# Substitutions in a minibinder against a four-helix bundle protein

The target was a four-helix bundle protein from the Patescibacteria group, possibly one domain of a longer chain. The site was a mostly helical surface mixing leucines and valines with glutamates and other polar residues.

Target sequence: MQELVALVYKLCKSLPEDEKYGLISQMKRAAVSVLSNFVEGYLKSSKKEKLLYLERSATSLLELEAQVEVCLVLGYLNESDSQIFSQKKSEVGYLLHRYKSKII

Starting binder, 94 residues: SRVERIERRVLLALKSPEGQRVLEILLERHVSDPEVRRRIREKFSKVDTPEDLKEALKEILKMGPGATPVVTKFFMFAGAAFTGGDRRALLRIL

Folding the sequences together gives this model.
């Protein structure tokens, strides 16, 4: 999960400065939210709360993917960046899925 | 290419009745100024080609803090609509 955050910060270096308070800010926040919601849910004692935070983590990952897609359409990121992101997104998505299965 | 697939999904969603309903919900949720909502709506209404989409996004993303979540959540909708439509994914957008 920390590798996803590091990747997003690296990808944001390719974005134009006028996105600092728009796309860049939102992408960094979404990446951190994937990690922070996962950790918060892990620390909860109830299954219901664990699943709530896990859902929030998964939603943040979907938001991040959409933000990367916007960057691709705008030409801020290239096909290689897209492939690297997709691989990391799949790895994180699989971890979230496996953890959810342990809770149910 | 991946970009071309993304562009196609978004363009189709913009032309669909469902996409227009989602766009209106997102504008109401994230943009409080009615004039800004109108400007965003107008920019999207003129999009027919991938080049139109790129230019519209550049302009829309400058229209204030609420414009960015409108754009990104619309892209989420377009992705969900063309991968078999998960109802829960659509509800998260809203």
């Amino acid at each position: 999960m920390q590798e996803l955050v590091a990747l997003v910060y690296k990808l944001c270096k390719s974005l134009p400065e006028d996105e600092k308070y728009g796309l860049i800010s939102q992408m960094k926040r979404a990446a951190v939210s994937v990690l922070s919601n996962f950790v918060e849910g892990y620390l909860k004692s109830s299954k219901k709360e664990k699943l709530l935070y896990l859902e929030r983590s998964a939603t943040s990952l979907l938001e991040l993917e959409a933000q990367v897609e916007v960057c691709l359409v705008l030409g801020y990121l290239n096909e290689s960046d897209s492939q690297i992101f997709s691989q990391k997104k799949s790895e994180v998505g699989y971890l979230l899925h496996r953890y959810k299965s342990k809770i149910i | 290419s991946r970009v071309e697939r993304i562009e196609r999904r978004v363009l189709l969603a913009l032309k669909s009745p469902e996409g227009q309903r989602v766009l209106e919900i997102l504008l109401e949720r994230h943009v409080s100024d009615p004039e800004v909502r109108r400007r965003i709506r107008e920019k999207f209404s003129k999009v027919d080609t991938p080049e139109d989409l790129k230019e519209a996004l550049k302009e829309i993303l400058k229209m204030g803090p609420g414009a960015t979540p409108v754009v990104t959540k619309f892209f989420m909708f377009a992705g969900a609509a063309f991968t078999g439509g998960d109802r829960r994914a659509l509800l998260r957008i809203l």

All structures and binding effects here were computed, not measured, and may be mistaken. Residues belong to the binder unless assigned to the target.

## Step 1

Substitutions p.Gly79Arg and p.Ala80Phe changed helix 5 residues with no steady target contact. The prediction was a probable wash, and neither was kept. Arg79 formed salt bridges with target Glu65 and Glu69, while Phe80 found no partner. Charge pairs may yield little when they compete with water.

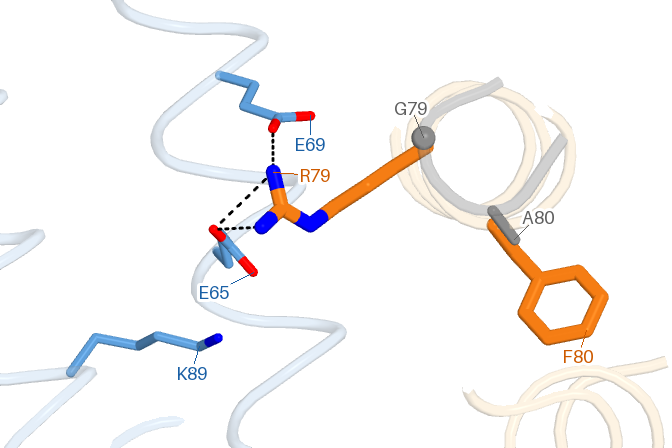
Substitutions p.Gly79Arg and p.Ala80Phe, old side chains gray and new ones orange, with target Glu65, Glu69 and Lys89 in blue. In every panel, a dashed line is a polar contact in that particular model; the text goes by what most predictions agree on, which may be fewer bonds.

## Step 2

This step combined p.Glu7Met, p.Arg9Val and p.Leu57Tyr. In helix 1, Glu7 touched target Val73 and Arg9 paired with target Glu69; helix 4's Leu57 lay against target Val73 and Leu74. The variant was predicted to associate less readily than the working design. Met7 still touched target Val73, but Tyr57 left it and hydrogen-bonded to target Glu19. That shift, or losing Arg9's salt bridge, may have hurt.

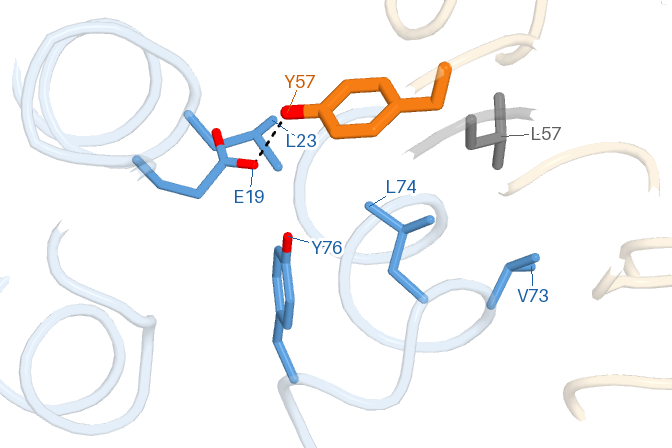
Substitution p.Leu57Tyr with target Glu19, Val73 and Leu74.

## Step 3

Helix 5 received p.Thr68Gln, p.Phe75His and p.Met76Lys. Thr68 had touched target Leu23 and Gln26; Phe75, target Glu69, Val70 and Val73; and Met76, target Leu62, Glu63 and Ala66. The modelled complex seemed far more loosely bound. Gln68 added target Gly22, but His75 retained only target Val70, and Lys76 scarcely reached the surface. Polar side chains probably covered this largely hydrophobic patch poorly.

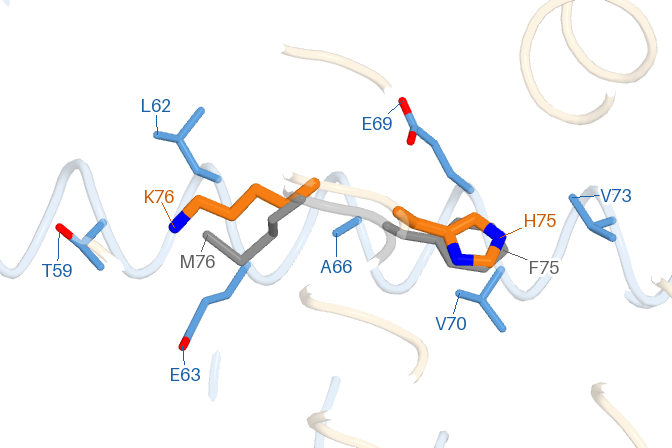
Substitutions p.Phe75His and p.Met76Lys with target Leu62, Ala66, Val70 and Val73.

## Step 4

Next came p.Val3Ala, p.Met76Ala and p.Arg92Thr. Val3 rested on target Leu72, Met76 on the patch around target Ala66, and helix 6's Arg92 bonded to target Glu55 and Thr59. The computed effect was probably neutral. Ala3 kept its contact, Ala76 lost most packing, and Thr92 lay against target Thr59 and Glu63. The long side chains appeared dispensable, unless new backbone hydrogen bonds to target Glu79 compensated.

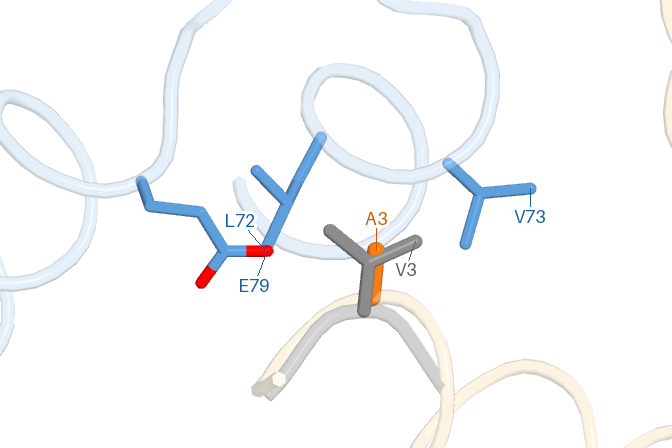
Substitution p.Val3Ala with target Leu72, Val73 and Glu79.

## Step 5

Substitutions p.Ile6Lys, p.Lys73Ile and p.Met76Gln replaced, respectively, residues touching target Glu69 and Val73, pairing with target Glu63, and covering target Leu62, Glu63 and Ala66. Predicted association was much weaker. Lys6 paired with target Glu69 in place of Arg9 and left target Val73, Ile73 lost contact, and Gln76 left target Leu62. Reduced hydrophobic packing plausibly contributed.

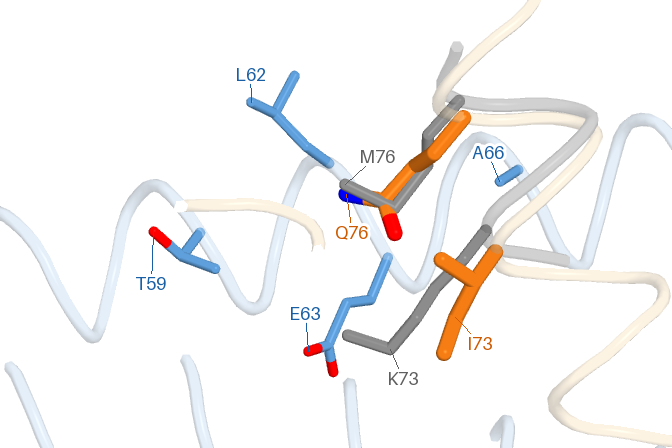
Substitutions p.Met76Gln and p.Lys73Ile with target Leu62, Glu63 and Ala66.

## Step 6

This step made p.Ser1Phe, p.Val3Ala, p.Lys54Ile and p.Lys58Arg. Ser1 grazed target Glu79, Val3 touched target Leu72, and Lys54 and, faintly, Lys58 met target Leu74. The complex seemed much looser in the prediction. Ile54 made only glancing contact, and Leu53 and Leu57 left target Val73. Similar losses were tolerated in step 4, so the contacts did not explain the drop.

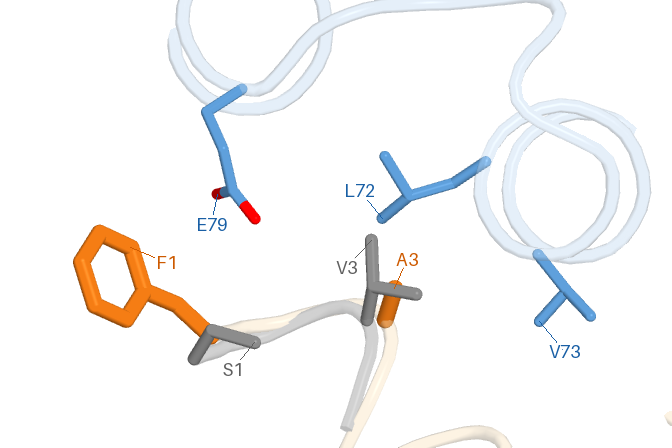
Substitutions p.Val3Ala and p.Ser1Phe with target Leu72, Val73 and Glu79.

## Step 7

Substitution p.Thr68Ile, facing target Leu23 and Gln26, accompanied p.Met76Ile, facing target Leu62, Glu63 and Ala66. The prediction was a probable improvement, and both entered the working design. Ile68 settled against target Gly22 and Gln26, Ile76 kept methionine's partners, and target Glu63 met Thr72 instead of pairing with Lys73. Hydrophobic, fairly rigid isoleucine may have packed more favorably, though neither substitution was tested alone.

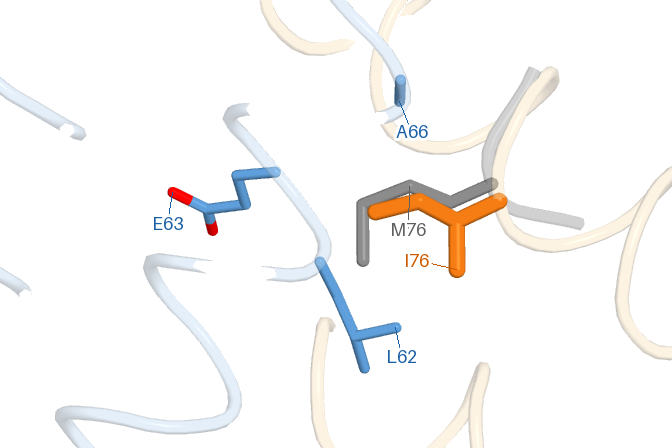
Substitution p.Met76Ile with target Leu62, Glu63 and Ala66.

## Step 8

Substitutions p.Ile68Asp and p.Ile76Leu revisited those contacts, alongside p.Arg2Gln and p.Lys73Ala. Arg2 had hydrogen-bonded to target Ser82, and Lys73 grazed target Glu63. The variant was predicted to associate far less readily. Gln2 and Leu76 kept their predecessors' partners, and Asp68 hydrogen-bonded to target Gln26, but Arg92 lost target Glu55. Removing two positive charges and adding a negative one probably suited this acidic site poorly.

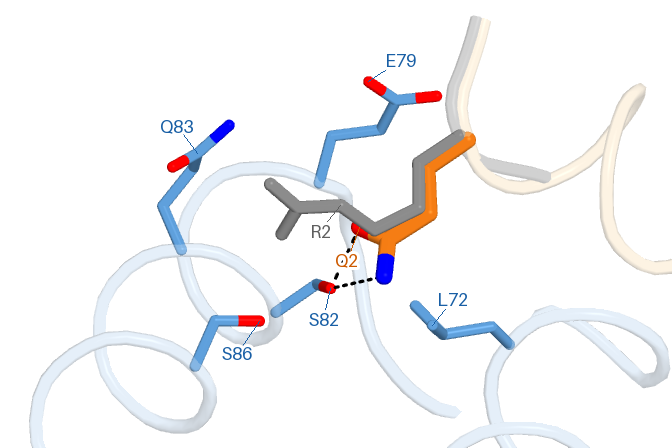
Substitution p.Arg2Gln with target Glu79, Ser82 and Ser86.

## Step 9

Here p.Ile6Val joined p.Pro69Gln, p.Gly79Arg and p.Ala89Leu. Only Ile6 had a steady partner, target Glu69. The modelled complex seemed more tightly bound, and all four were carried forward. Val6 added target Val73, Gln69 hydrogen-bonded to target Gln26, and Arg79 bridged target Glu65 and Glu69; Leu89 made no lasting contact. The same bridges brought no gain in step 1, so Arg79 could not take sole credit.

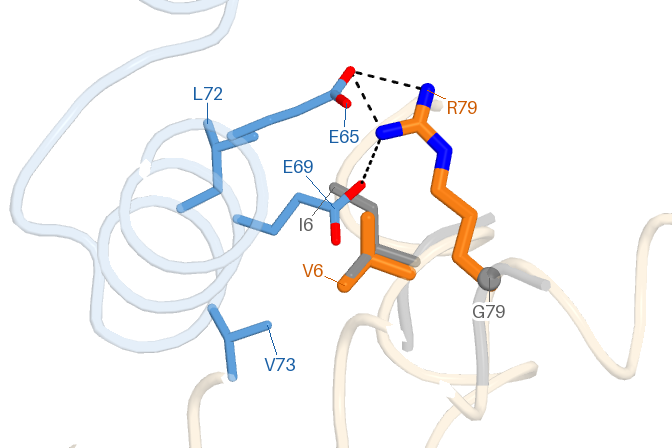
Substitutions p.Ile6Val and p.Gly79Arg with target Glu65, Glu69 and Val73.

## Step 10

The substitutions were p.Val6Trp, p.Arg9Lys, p.Lys54Val and p.Arg92His. Val6 touched target Glu69 and Val73, Lys54 touched target Leu74, and Arg9 and Arg92 paired with target Glu69 and Glu55, respectively. A probable impairment was predicted. Both salt bridges disappeared, Val54 made little contact, and Trp6, Leu53 and Leu57 all missed target Val73. Tryptophan may have been too bulky here.

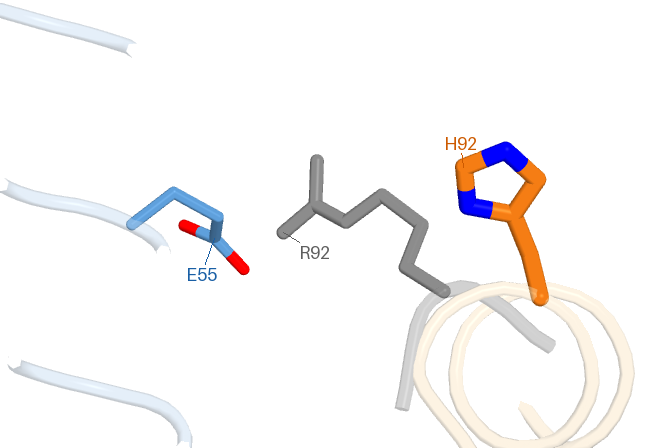
Substitution p.Arg92His with target Glu55.

## Step 11

This step tried p.Arg2Leu, p.Leu26Ile and p.Ile93Ala. Only Arg2 had engaged the target, at its Leu72, Ser82 and Ser86. Predicted association was about unchanged, and the working design stood. Leu2 lay against target Leu72 and Glu79, while Lys73 regained target Glu63. These contacts may have offset the lost hydrogen bonds to the serines.

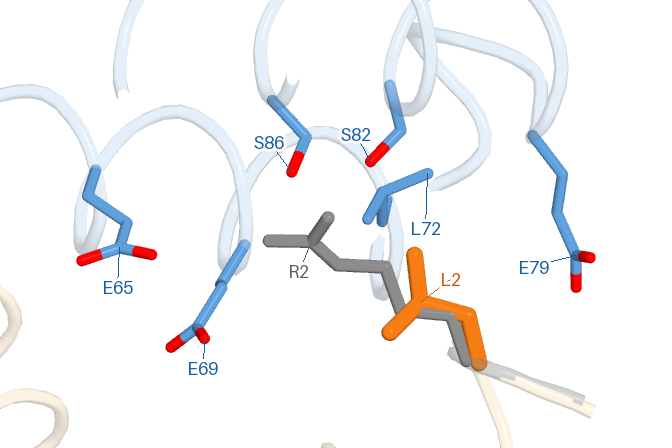
Substitution p.Arg2Leu with target Leu72, Glu79, Ser82 and Ser86.

## Step 12

Next were p.Val3Tyr, p.Lys58Glu, p.Arg79Glu and p.Leu89His. Val3 contacted target Leu72 and Glu79, Lys58 target Leu74, and Arg79 target Glu65 and Glu69; Leu89 had no partner. The computed complex seemed far more loosely bound. Tyr3 kept both neighbors and His89 reached target Leu62, but Glu58 withdrew and the binder's new Glu79 sat near target Glu69. Repulsion replacing attraction was a likely cause.

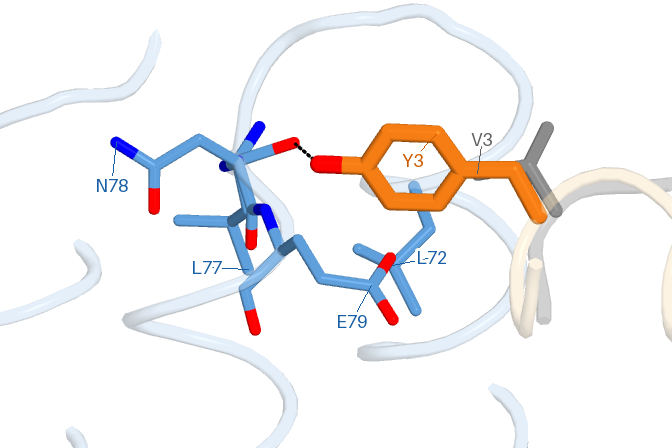
Substitution p.Val3Tyr with target Leu72 and Glu79.

## Step 13

Substitutions p.Arg2Leu and p.Arg92Ala removed one arginine bonded to target Ser82 and Ser86 and another paired with target Glu55. The prediction was a probable wash, and neither was retained. Leu2 again met target Leu72 and Glu79, while Ala92 just brushed target Thr59. Neither arginine appeared essential.

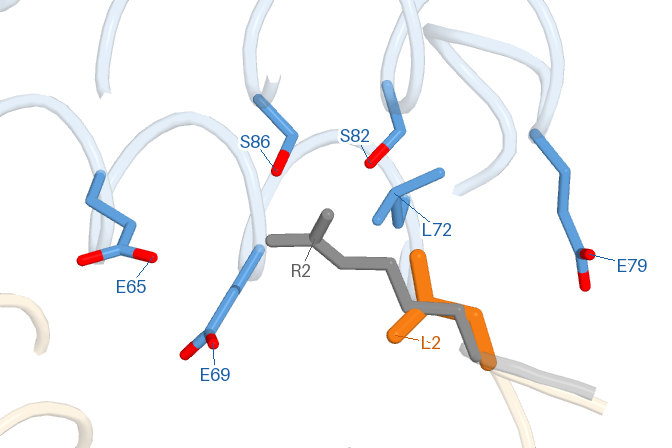
Substitution p.Arg2Leu beside target Leu72, Glu79 and Ser82.

## Step 14

This step combined p.Ser1Val, p.Arg2His, p.Arg79Tyr and p.Ile93Leu. Arg2 contacted target Leu72, Ser82 and Ser86, Arg79 bridged target Glu65 and Glu69, and the others touched little. The variant was expected to associate far less readily. Leu93 reached target Thr59, but Val1, His2 and Tyr79 only skimmed the surface, and Arg92 lost its salt bridge. Given step 13, losing Arg79 was the leading suspect.

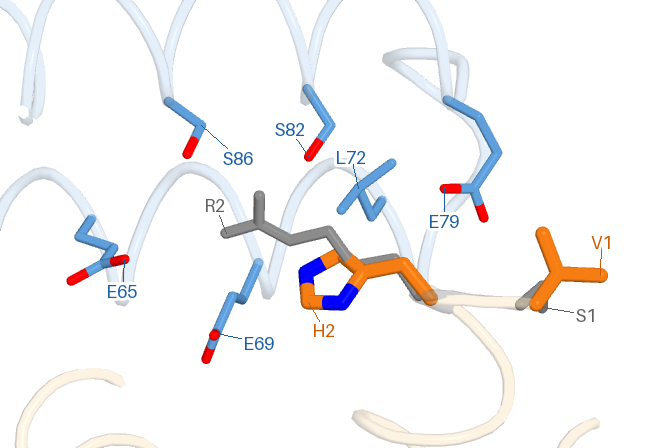
Substitutions p.Arg2His and p.Ser1Val with target Leu72, Glu79 and Ser82.

## Step 15

Substitutions p.Leu26Ile in helix 2 and p.Val71Ile and p.Ala80Phe in helix 5 changed residues without firm target contacts, although Val71 grazed target Val70. The modelled complex seemed more tightly bound, and all three were kept. Phe80 now covered target Leu62, Leu61 met target Leu23, and Lys73 paired with target Glu63; neither new isoleucine gained a contact. Broader hydrophobic coverage plausibly helped, though Phe80 had found no partner in step 1, suggesting that its surroundings mattered.

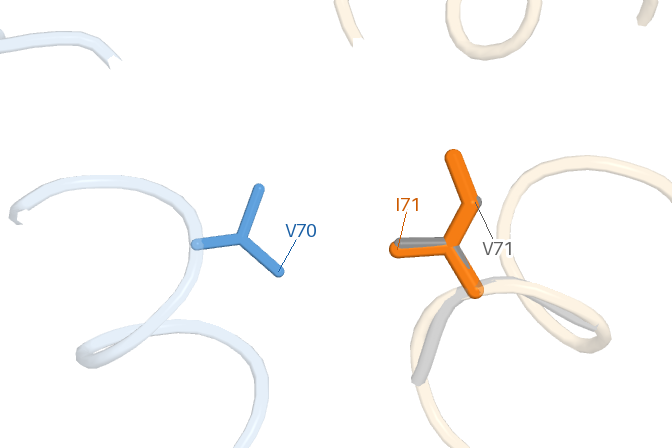
Substitution p.Val71Ile with target Val70.

## Step 16

Helix 5 received p.Phe75Asn, p.Arg79Phe and p.Phe80His. Phe75 had covered target Glu69, Val70 and Val73, Arg79 bridged target Glu65 and Glu69, and Phe80 touched target Leu62. The prediction was a probable impairment. Asn75 hydrogen-bonded to target Glu69 and the backbone of target Ala66, while Phe79 and His80 lacked steady contacts. The new bonds apparently could not replace the lost packing and salt bridges.

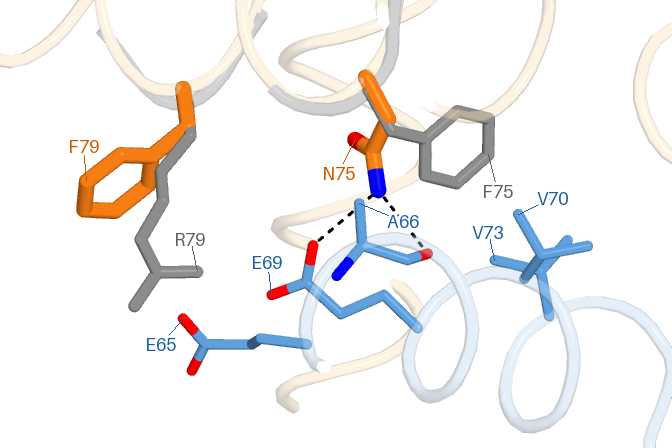
Substitutions p.Phe75Asn and p.Arg79Phe with target Glu65, Ala66, Glu69, Val70 and Val73.

## The final design and what the predictions favored

The best design came from step 15, carried the substitutions of steps 7, 9 and 15, and was predicted to bind far better than the start.

Final sequence: SRVERVERRVLLALKSPEGQRVLEIILERHVSDPEVRRRIREKFSKVDTPEDLKEALKEILKMGPGAIQVITKFFIFARFAFTGGDRRLLLRIL

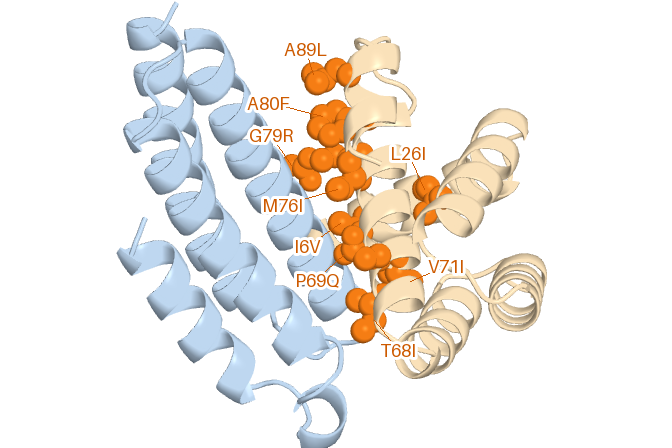
The whole final complex, with the target pale blue, the binder pale orange and side chains differing from the start as orange spheres.

Because substitutions came in groups, preferences at single positions remained inferences. The predictions favored hydrophobic coverage: Phe75 over target Val70 and Val73, aliphatic Val6 and Leu57 around target Val73 and Leu74, Ile76 and Phe80 on target Leu62, and Ile68 against target Gly22 and Gln26. They also favored arginine at position 9, facing target Glu69, and at 79, facing target Glu65 and Glu69. Arg2 and Arg92 were more replaceable.

The predictions disfavored variants with polar residues at 75 or 76, lysine or tryptophan at 6, acidic residues at 58, 68 or 79, or an aromatic residue in place of Arg79.